The target was ribosome-binding factor A from Eubacteriaceae: MAKNRINKINETIKQELSSLIRKNIKDPRLTELISVMKVDTTGDLRYAKVYISIFDTDEKKAQAIDILNKAAGFLRKNVGKTLKTHYTPELIFVLDDSIEYGAHIDEVIRKLHKDSQE

The starting nanobody (VHH), numbered sequentially along its chain: EVQLVESGGGLVQPGGSLRLSCAASGFILRLYGMSWVRQAPGKGLEWVATIYGDKGVTDYVDSVKGRFTISRDNAKKSLYLQMNSLRAEDTAVYYCARVSGGPDPFSYRGQGTLVTVSS

Predicted starting complex, target first:
Amino acid sequence: MAKNRINKINETIKQELSSLIRKNIKDPRLTELISVMKVDTTGDLRYAKVYISIFDTDEKKAQAIDILNKAAGFLRKNVGKTLKTHYTPELIFVLDDSIEYGAHIDEVIRKLHKDSQE
Amino acid sequence: EVQLVESGGGLVQPGGSLRLSCAASGFILRLYGMSWVRQAPGKGLEWVATIYGDKGVTDYVDSVKGRFTISRDNAKKSLYLQMNSLRAEDTAVYYCARVSGGPDPFSYRGQGTLVTVSS
Repeated sequence: MAKNRINKINETIKQELSSLIRKNIKDPRLTELISVMKVDTTGDLRYAKVYISIFDTDEKKAQAIDILNKAAGFLRKNVGKTLKTHYTPELIFVLDDSIEYGAHIDEVIRKLHKDSQE
Repeated sequence: EVQLVESGGGLVQPGGSLRLSCAASGFILRLYGMSWVRQAPGKGLEWVATIYGDKGVTDYVDSVKGRFTISRDNAKKSLYLQMNSLRAEDTAVYYCARVSGGPDPFSYRGQGTLVTVSS
């Protein structure tokens, strides 16, 4: 298991963004439809890639990403209050269906265990 | 349906240039990170370059920095790789891939386009 500064930064950003998106962005299009799945910060700390999972149409996915981009400065500023670095990475929001696929597989496995008692 | 179709490969002498193209369909290009990856004969896949986000932030493997430029045109749903100062070690099949954080990072890639750099 790798223990390094970037991993700690990634987890802090993930936790803070998940909280901020749910609590501080008052746009109903960002309700329970969006999840922060993973954060991957570049080694030079310039950028944090924020992987977003959305279970919706492409149009709604685009709307959600546009809202997050509009709020990126606010989100970065608030994440920076928690990070113990001299520079807060710029946030880059991207979709990632592969994380949804992995979560779906786990759900199917759980349902198979329940359905085997039908 | 997600489709990625690469083109622009060919035979080129060392020091030459090529521009690869990737036609993307079935998704909104600007919402995803997009990569070029390559596979040299007898080798595994190697990541080459990625472009992310609305601003088009780019990143490259060290061996191609200063020689290759990734770009995209969201309106034309196209991804590009400009390859300059080509070397024999750049010989590979080049794939256009949609970035994934999961266990199969290249599940959404095309059939590839062959680049051969030789005298």

All structures were predicted, and each mutation's effect on binding was computed from them rather than measured.

The first round tried Y52H in the binder's CDR2, and it ranked worse than the starting design. Tyr52 had rested against the target's Lys49 and hydrogen-bonded to it. With histidine, the nanobody could not be placed reliably on the target, perhaps because the smaller, more polar ring covered the lysine less well. The starting design remained the template, the best design so far and the one on which the next mutation was made.

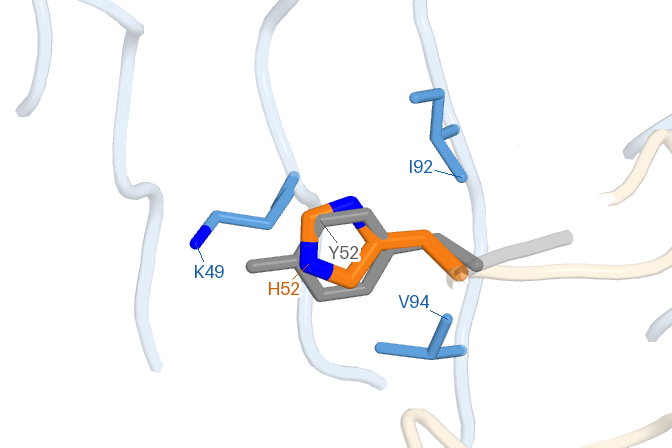
Y52H beside target Lys49, Ile92 and Val94, with the old side chain in gray, the new one in orange and the target's residues in blue. Only one of the repeated predictions is pictured each time, with dashes for its possible hydrogen bonds; the description keeps to bonds found in a majority of the models.

Round 2 made Y52W, which ranked about level with the template. Tryptophan gave up the hydrogen bond to target Lys49 but lay against that residue and the strand residues Ile92 and Val94. Broader nonpolar contact may have offset the lost bond. The template kept Tyr52.

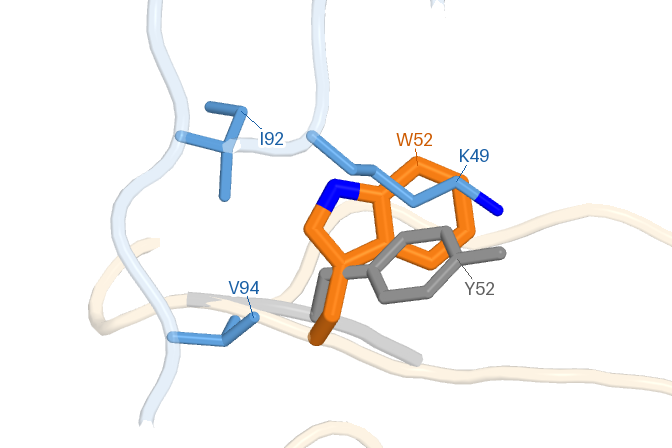
Y52W with the target's Lys49, Ile92 and Val94.

In round 3, the CDR1 mutation Y32V ranked far worse. The binder's Tyr32 had packed against target Leu95 and Asp97 and hydrogen-bonded to the aspartate, whereas the valine variant yielded no trustworthy complex. A short, branched side chain probably could not span the surface that the ring had covered.

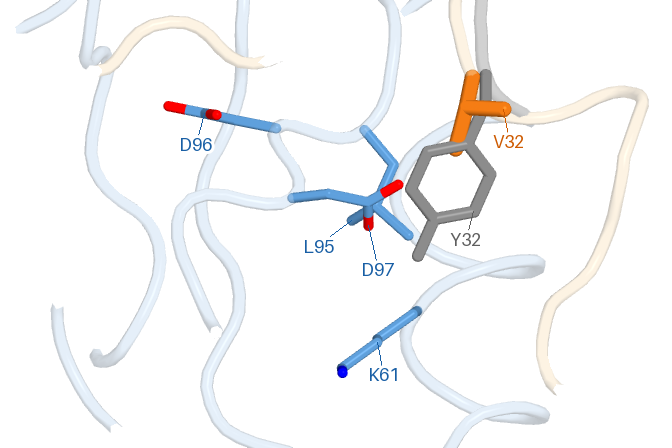
Y32V among target residues Lys61, Leu95, Asp96 and Asp97.

Y52L followed in round 4 and ranked worse. Like tryptophan, leucine touched the target's Lys49, Ile92 and Val94 without tyrosine's hydrogen bond. Since the same partners gave a different result, a large, flat ring may have fitted this patch better than a branched aliphatic group.

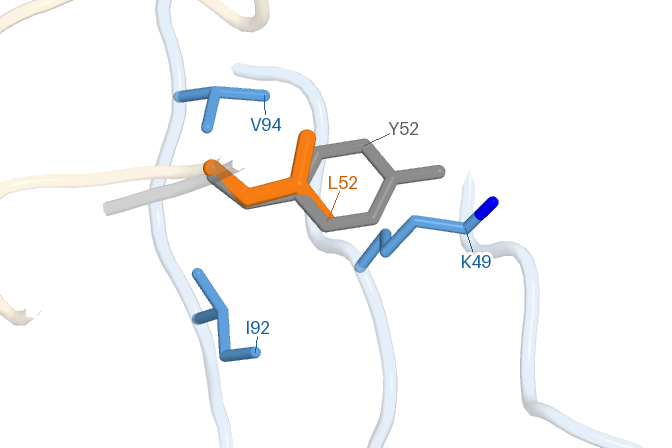
Y52L next to Lys49, Ile92 and Val94 of the target.

Round 5 introduced G101K in CDR3, and the variant ranked far worse. The binder's Gly101 had made a backbone hydrogen bond to target Asp96, and with lysine no dependable binding mode emerged. A positive charge might seem a good match for an aspartate, but the long side chain probably lacked room.

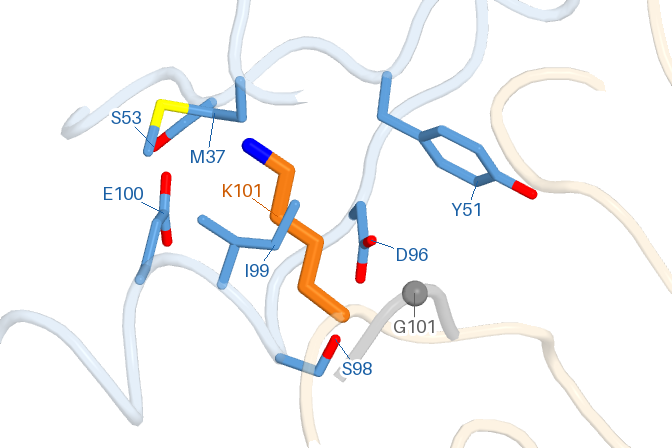
G101K laid onto the template's pose, with target residues including Met37, Tyr51, Asp96 and Glu100.

With Y32W in round 6, the design ranked better. Tryptophan lost tyrosine's hydrogen bond to target Asp97, but it kept the packing against Leu95 and Asp97 and extended it to Asp96. The binder's Ser100 and Tyr108 also gained hydrogen bonds to target Asp97. The larger ring seemed to cover more of the stretch where the target's strand runs into a loop, while other groups satisfied the aspartate. This variant became the template.

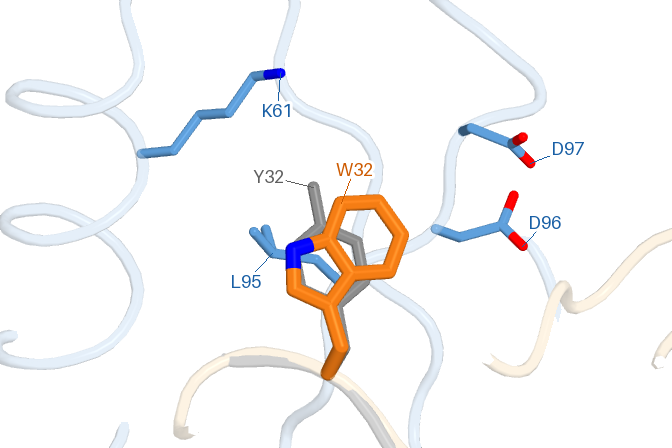
Y32W with target Lys61, Leu95, Asp96 and Asp97.

Round 7 tested S100T in CDR3, leaving the rank essentially unchanged. The binder's Ser100 had hydrogen-bonded to target Asp97, and threonine, which retains the hydroxyl, bonded to Asp96 as well. The extra methyl group appeared to be tolerated, but the added bond brought no clear benefit, and serine stayed.

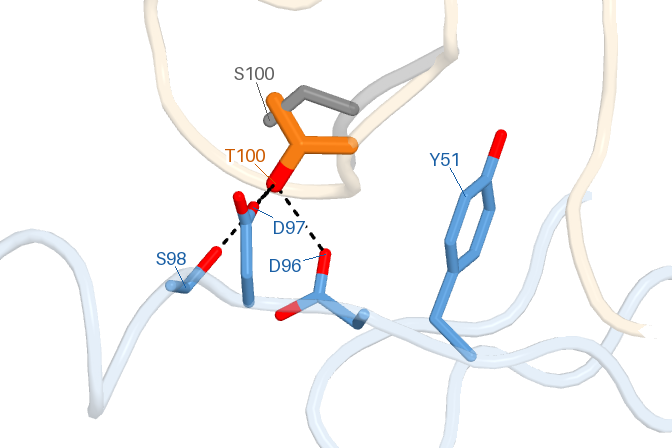
S100T near the target's Tyr51, Asp96, Asp97 and Ser98.

S100G, in round 8, ranked far worse. Glycine lost the hydrogen bond to target Asp97 and only grazed that residue, Tyr51 and Asp96. Elsewhere, binder Tyr52 gained a hydrogen bond to target Lys49, while those from binder Asp54 to target Asn69 and from binder Tyr108 to target Asp97 disappeared. Removing the hydroxyl probably cost an anchor on the acidic loop, and glycine may also have loosened CDR3.

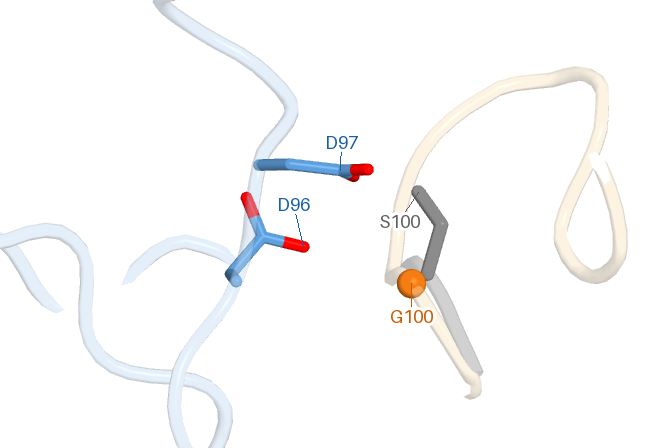
S100G beside target Asp96 and Asp97.

Round 9 brought G101S, which ranked better. Serine preserved glycine's backbone hydrogen bond to target Asp96, added a side-chain bond to it, and nestled against the target's Lys38 and Tyr51. The binder's Ser100 and Tyr108 lost their bonds to target Asp97 in this model. A small, neutral hydroxyl side chain apparently made use of space that glycine left empty and lysine overfilled. The template now carried Y32W/G101S.

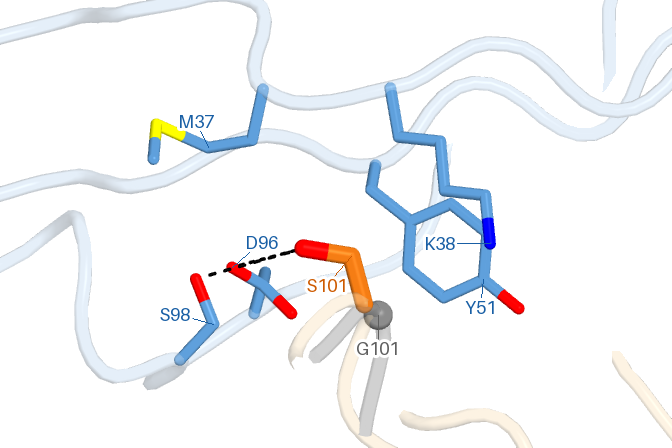
G101S among target Met37, Lys38, Tyr51, Asp96 and Ser98.

In round 10, Y52W was made on this template and ranked worse. By now the binder's Tyr52 already lay against target Lys49, Ile92 and Val94. Tryptophan kept those partners and reached target Thr42, and binder Val99 came into contact with target Tyr51. These gains did not explain the drop, but the round showed that a mutation neutral in one background could be unfavorable in another.

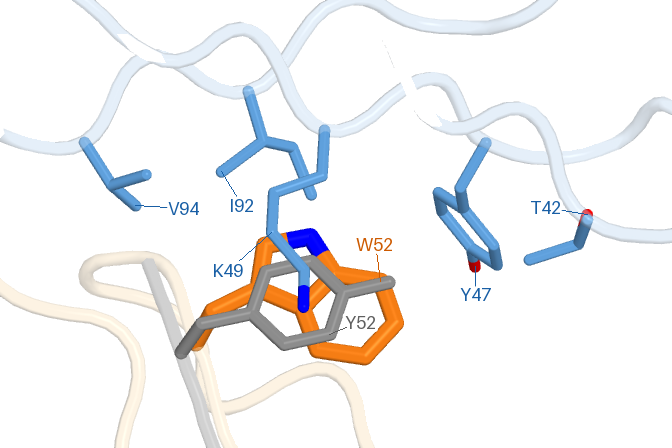
Y52W with the target's Thr42, Tyr47, Lys49, Ile92 and Val94.

The mutation in round 11 was S101E, and it ranked far worse. Serine had fitted against target Lys38 and Tyr51 while bonding to Asp96, but glutamate left the nanobody's placement uncertain. It likely brought both excess length and a repelling negative charge up to that aspartate.

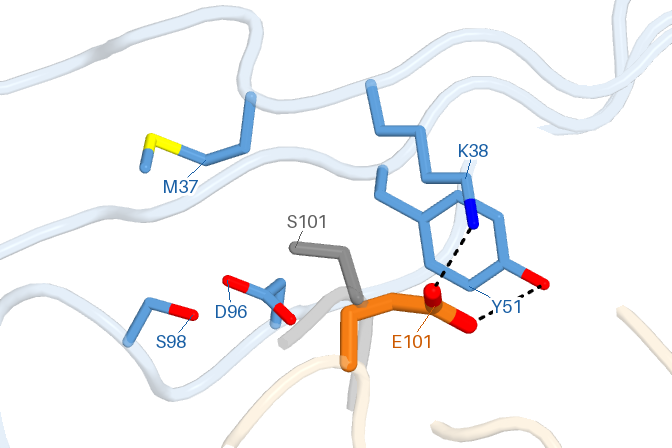
S101E near target Met37, Lys38, Tyr51, Asp96 and Ser98.

Round 12 reversed a CDR3 charge with R98D, giving a design that ranked far worse. The binder's Arg98 had formed a salt bridge with target Asp97, and the variant had no convincing docked arrangement. Replacing an attractive pair with like charges, beside an already acidic loop, was the probable cause.

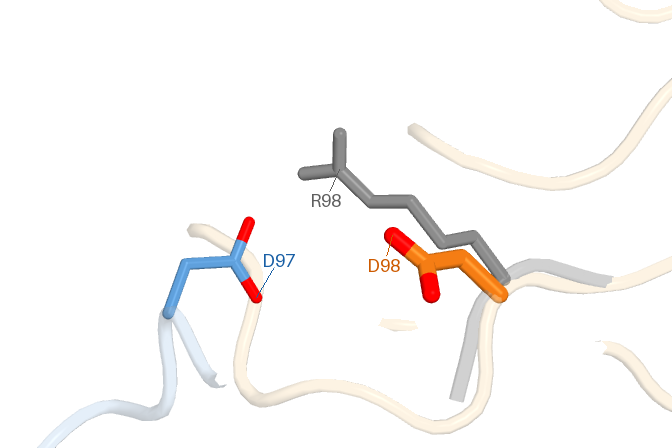
R98D laid onto the template's pose, with target Asp97.

Y52G ranked far worse in round 13. It removed the ring that had covered the target's Lys49, Ile92 and Val94, and the prediction did not settle on a reliable complex. Together with the other substitutions at binder position 52, this suggested that the patch needed a substantial side chain, with tyrosine the most consistent fit.

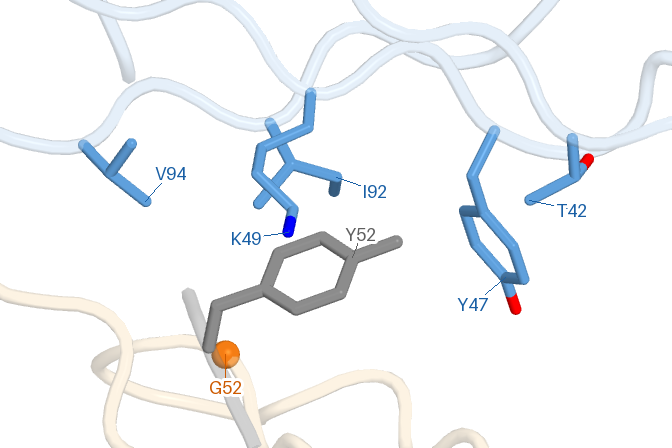
Y52G superimposed on the template's pose, with target Thr42, Tyr47, Lys49, Ile92 and Val94.

Round 14 made Y108L at the end of CDR3, and the result ranked better. Tyrosine and leucine alike only brushed target Asp97, so the position's own contacts did not account for the gain. The binder's Val99 newly packed against target Tyr51, which could reflect a small shift in how CDR3 sat. The template became Y32W/G101S/Y108L.

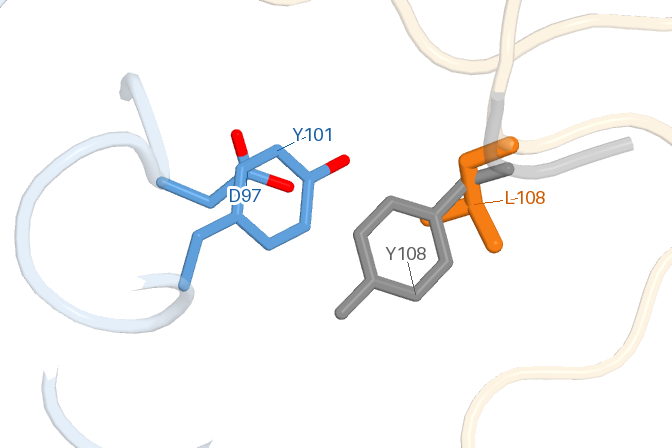
Y108L with the target's Asp97 and Tyr101.

The reversion W32Y, in round 15, ranked worse. Tryptophan had spanned target Leu95, Asp96 and Asp97, whereas tyrosine packed against Leu95 alone. A hydrogen bond from binder Asp54 to target Asn69 returned but evidently did not compensate. The larger ring therefore still seemed to matter after the changes in CDR3, and it was retained.

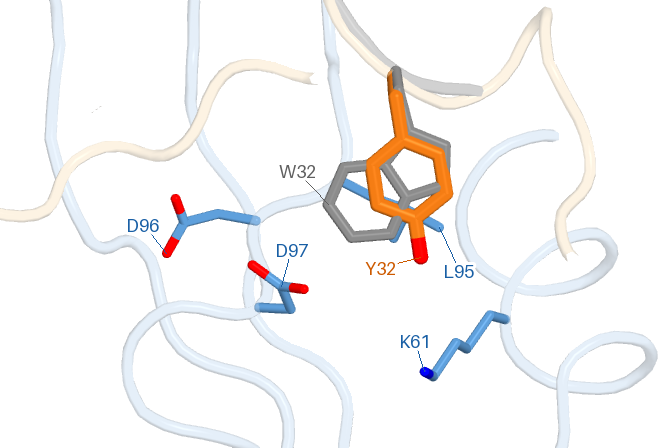
W32Y beside target Lys61, Leu95, Asp96 and Asp97.

In round 16, G102N ranked far worse. The binder's Gly102 had made only glancing contact with target Ser98, and asparagine merely skimmed that residue and Asp97. Binder Tyr52 also lost its packing against target Val94. Such modest changes hardly explained so large a fall, though CDR3 may have needed a backbone shape here that glycine adopts most easily.

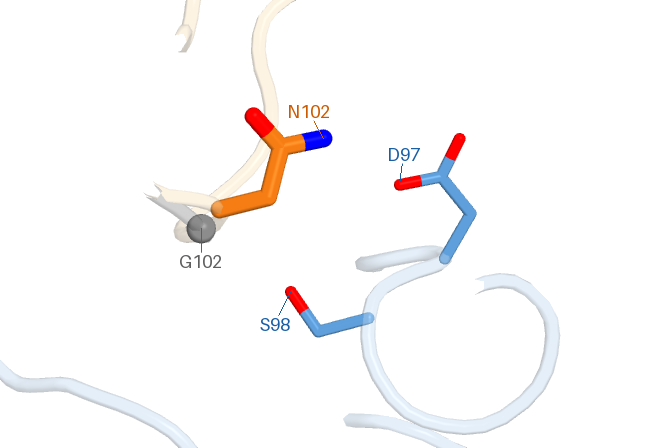
G102N next to target Asp97 and Ser98.

Round 17 tried S101D, which ranked far worse. In this template, the binder's Ser101 sat against target Lys38 and Tyr51 and hydrogen-bonded to both Asp96 and Ser98. The aspartate variant could not be positioned with any certainty. Because aspartate is shorter than glutamate and also fared badly, negative charge and the loss of a hydrogen-bond donor seemed likelier explanations than length alone.

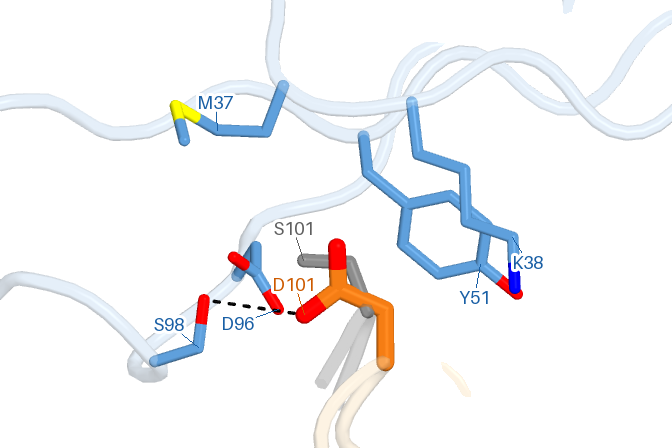
S101D among the target's Met37, Lys38, Tyr51, Asp96 and Ser98.

When S100G was repeated on the current template in round 18, it ranked far worse. The binder's Ser100 was once more hydrogen-bonded to target Asp97 in this template, and glycine left only faint contact with that residue, Tyr51 and Asp96. Binder Asp54 gained a hydrogen bond to target Asn69, and binder Lys55 a salt bridge to target Glu90. These CDR2 contacts apparently could not replace what serine supplied in CDR3.

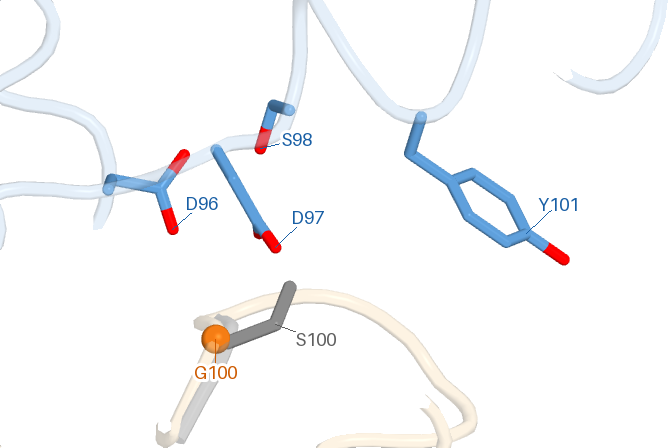
S100G with target Asp96, Asp97, Ser98 and Tyr101.

Round 19 made V99A, and the design ranked much as before. The binder's Val99 had leaned on target Tyr51, which alanine scarcely reached. That contact thus appeared to contribute little, making it a doubtful explanation for the gain from Y108L. Valine was kept.

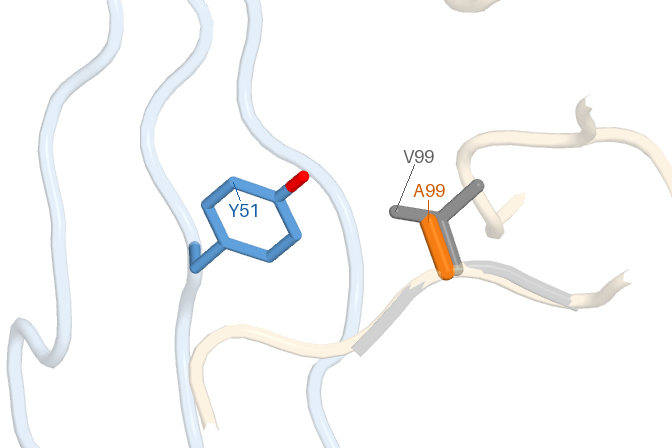
V99A beside the target's Tyr51.

The best design overall was Y32W/G101S/Y108L, which ranked far better than the starting nanobody and had a confidently predicted interface: EVQLVESGGGLVQPGGSLRLSCAASGFILRLWGMSWVRQAPGKGLEWVATIYGDKGVTDYVDSVKGRFTISRDNAKKSLYLQMNSLRAEDTAVYYCARVSSGPDPFSLRGQGTLVTVSS

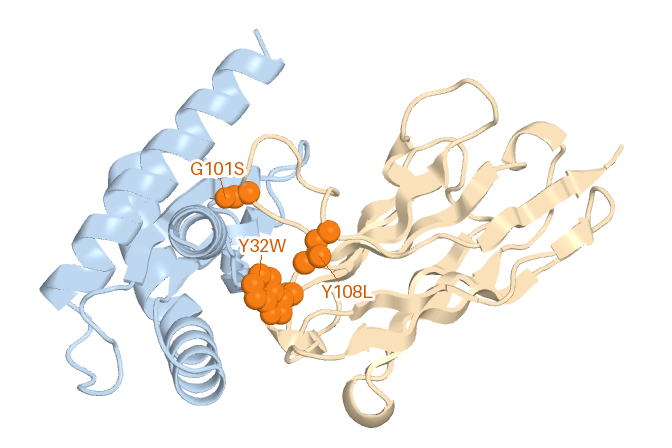
The whole final complex, with the target in pale blue, the binder in pale orange and the side chains that differ from the start as orange spheres.

The predictions favored a binder that closely engaged the target's Leu95, Asp96, Asp97 and Ser98. In CDR1, this meant a large aromatic residue at position 32, where tryptophan outranked tyrosine in both backgrounds and valine did poorly. In CDR3, it meant a positive Arg98 and a hydroxyl at position 100, from serine or threonine, both directed at target Asp97. Binder position 101 did best with a small, neutral serine that could bond to target Asp96 and Ser98 while fitting against Lys38 and Tyr51.

On the target's strands, the models preferred binder Tyr52 over the patch formed by Lys49, Ile92 and Val94, with tryptophan at best its equal. The final interface also included binder Leu31, which packed against target Ala62, Ile65 and Leu95 and paired with the backbone of Leu95. Binder Arg30 formed a salt bridge with target Asp66, binder Val57 touched target Tyr47, and binder Asp54 remained close to the like-charged target Asp66. None of these four binder positions was mutated, so their importance went untested. Binder position 99 accepted alanine, and position 108 favored leucine over tyrosine for reasons the contacts left unclear.

The changes to avoid, by these predictions, were acidic residues at binder positions 98 and 101 facing the target's aspartates, and long side chains at 101 even when positively charged. The predictions also disfavored shrinking the binder's rings at 32 and 52, stripping the side chain from 100, and replacing Gly102 with asparagine.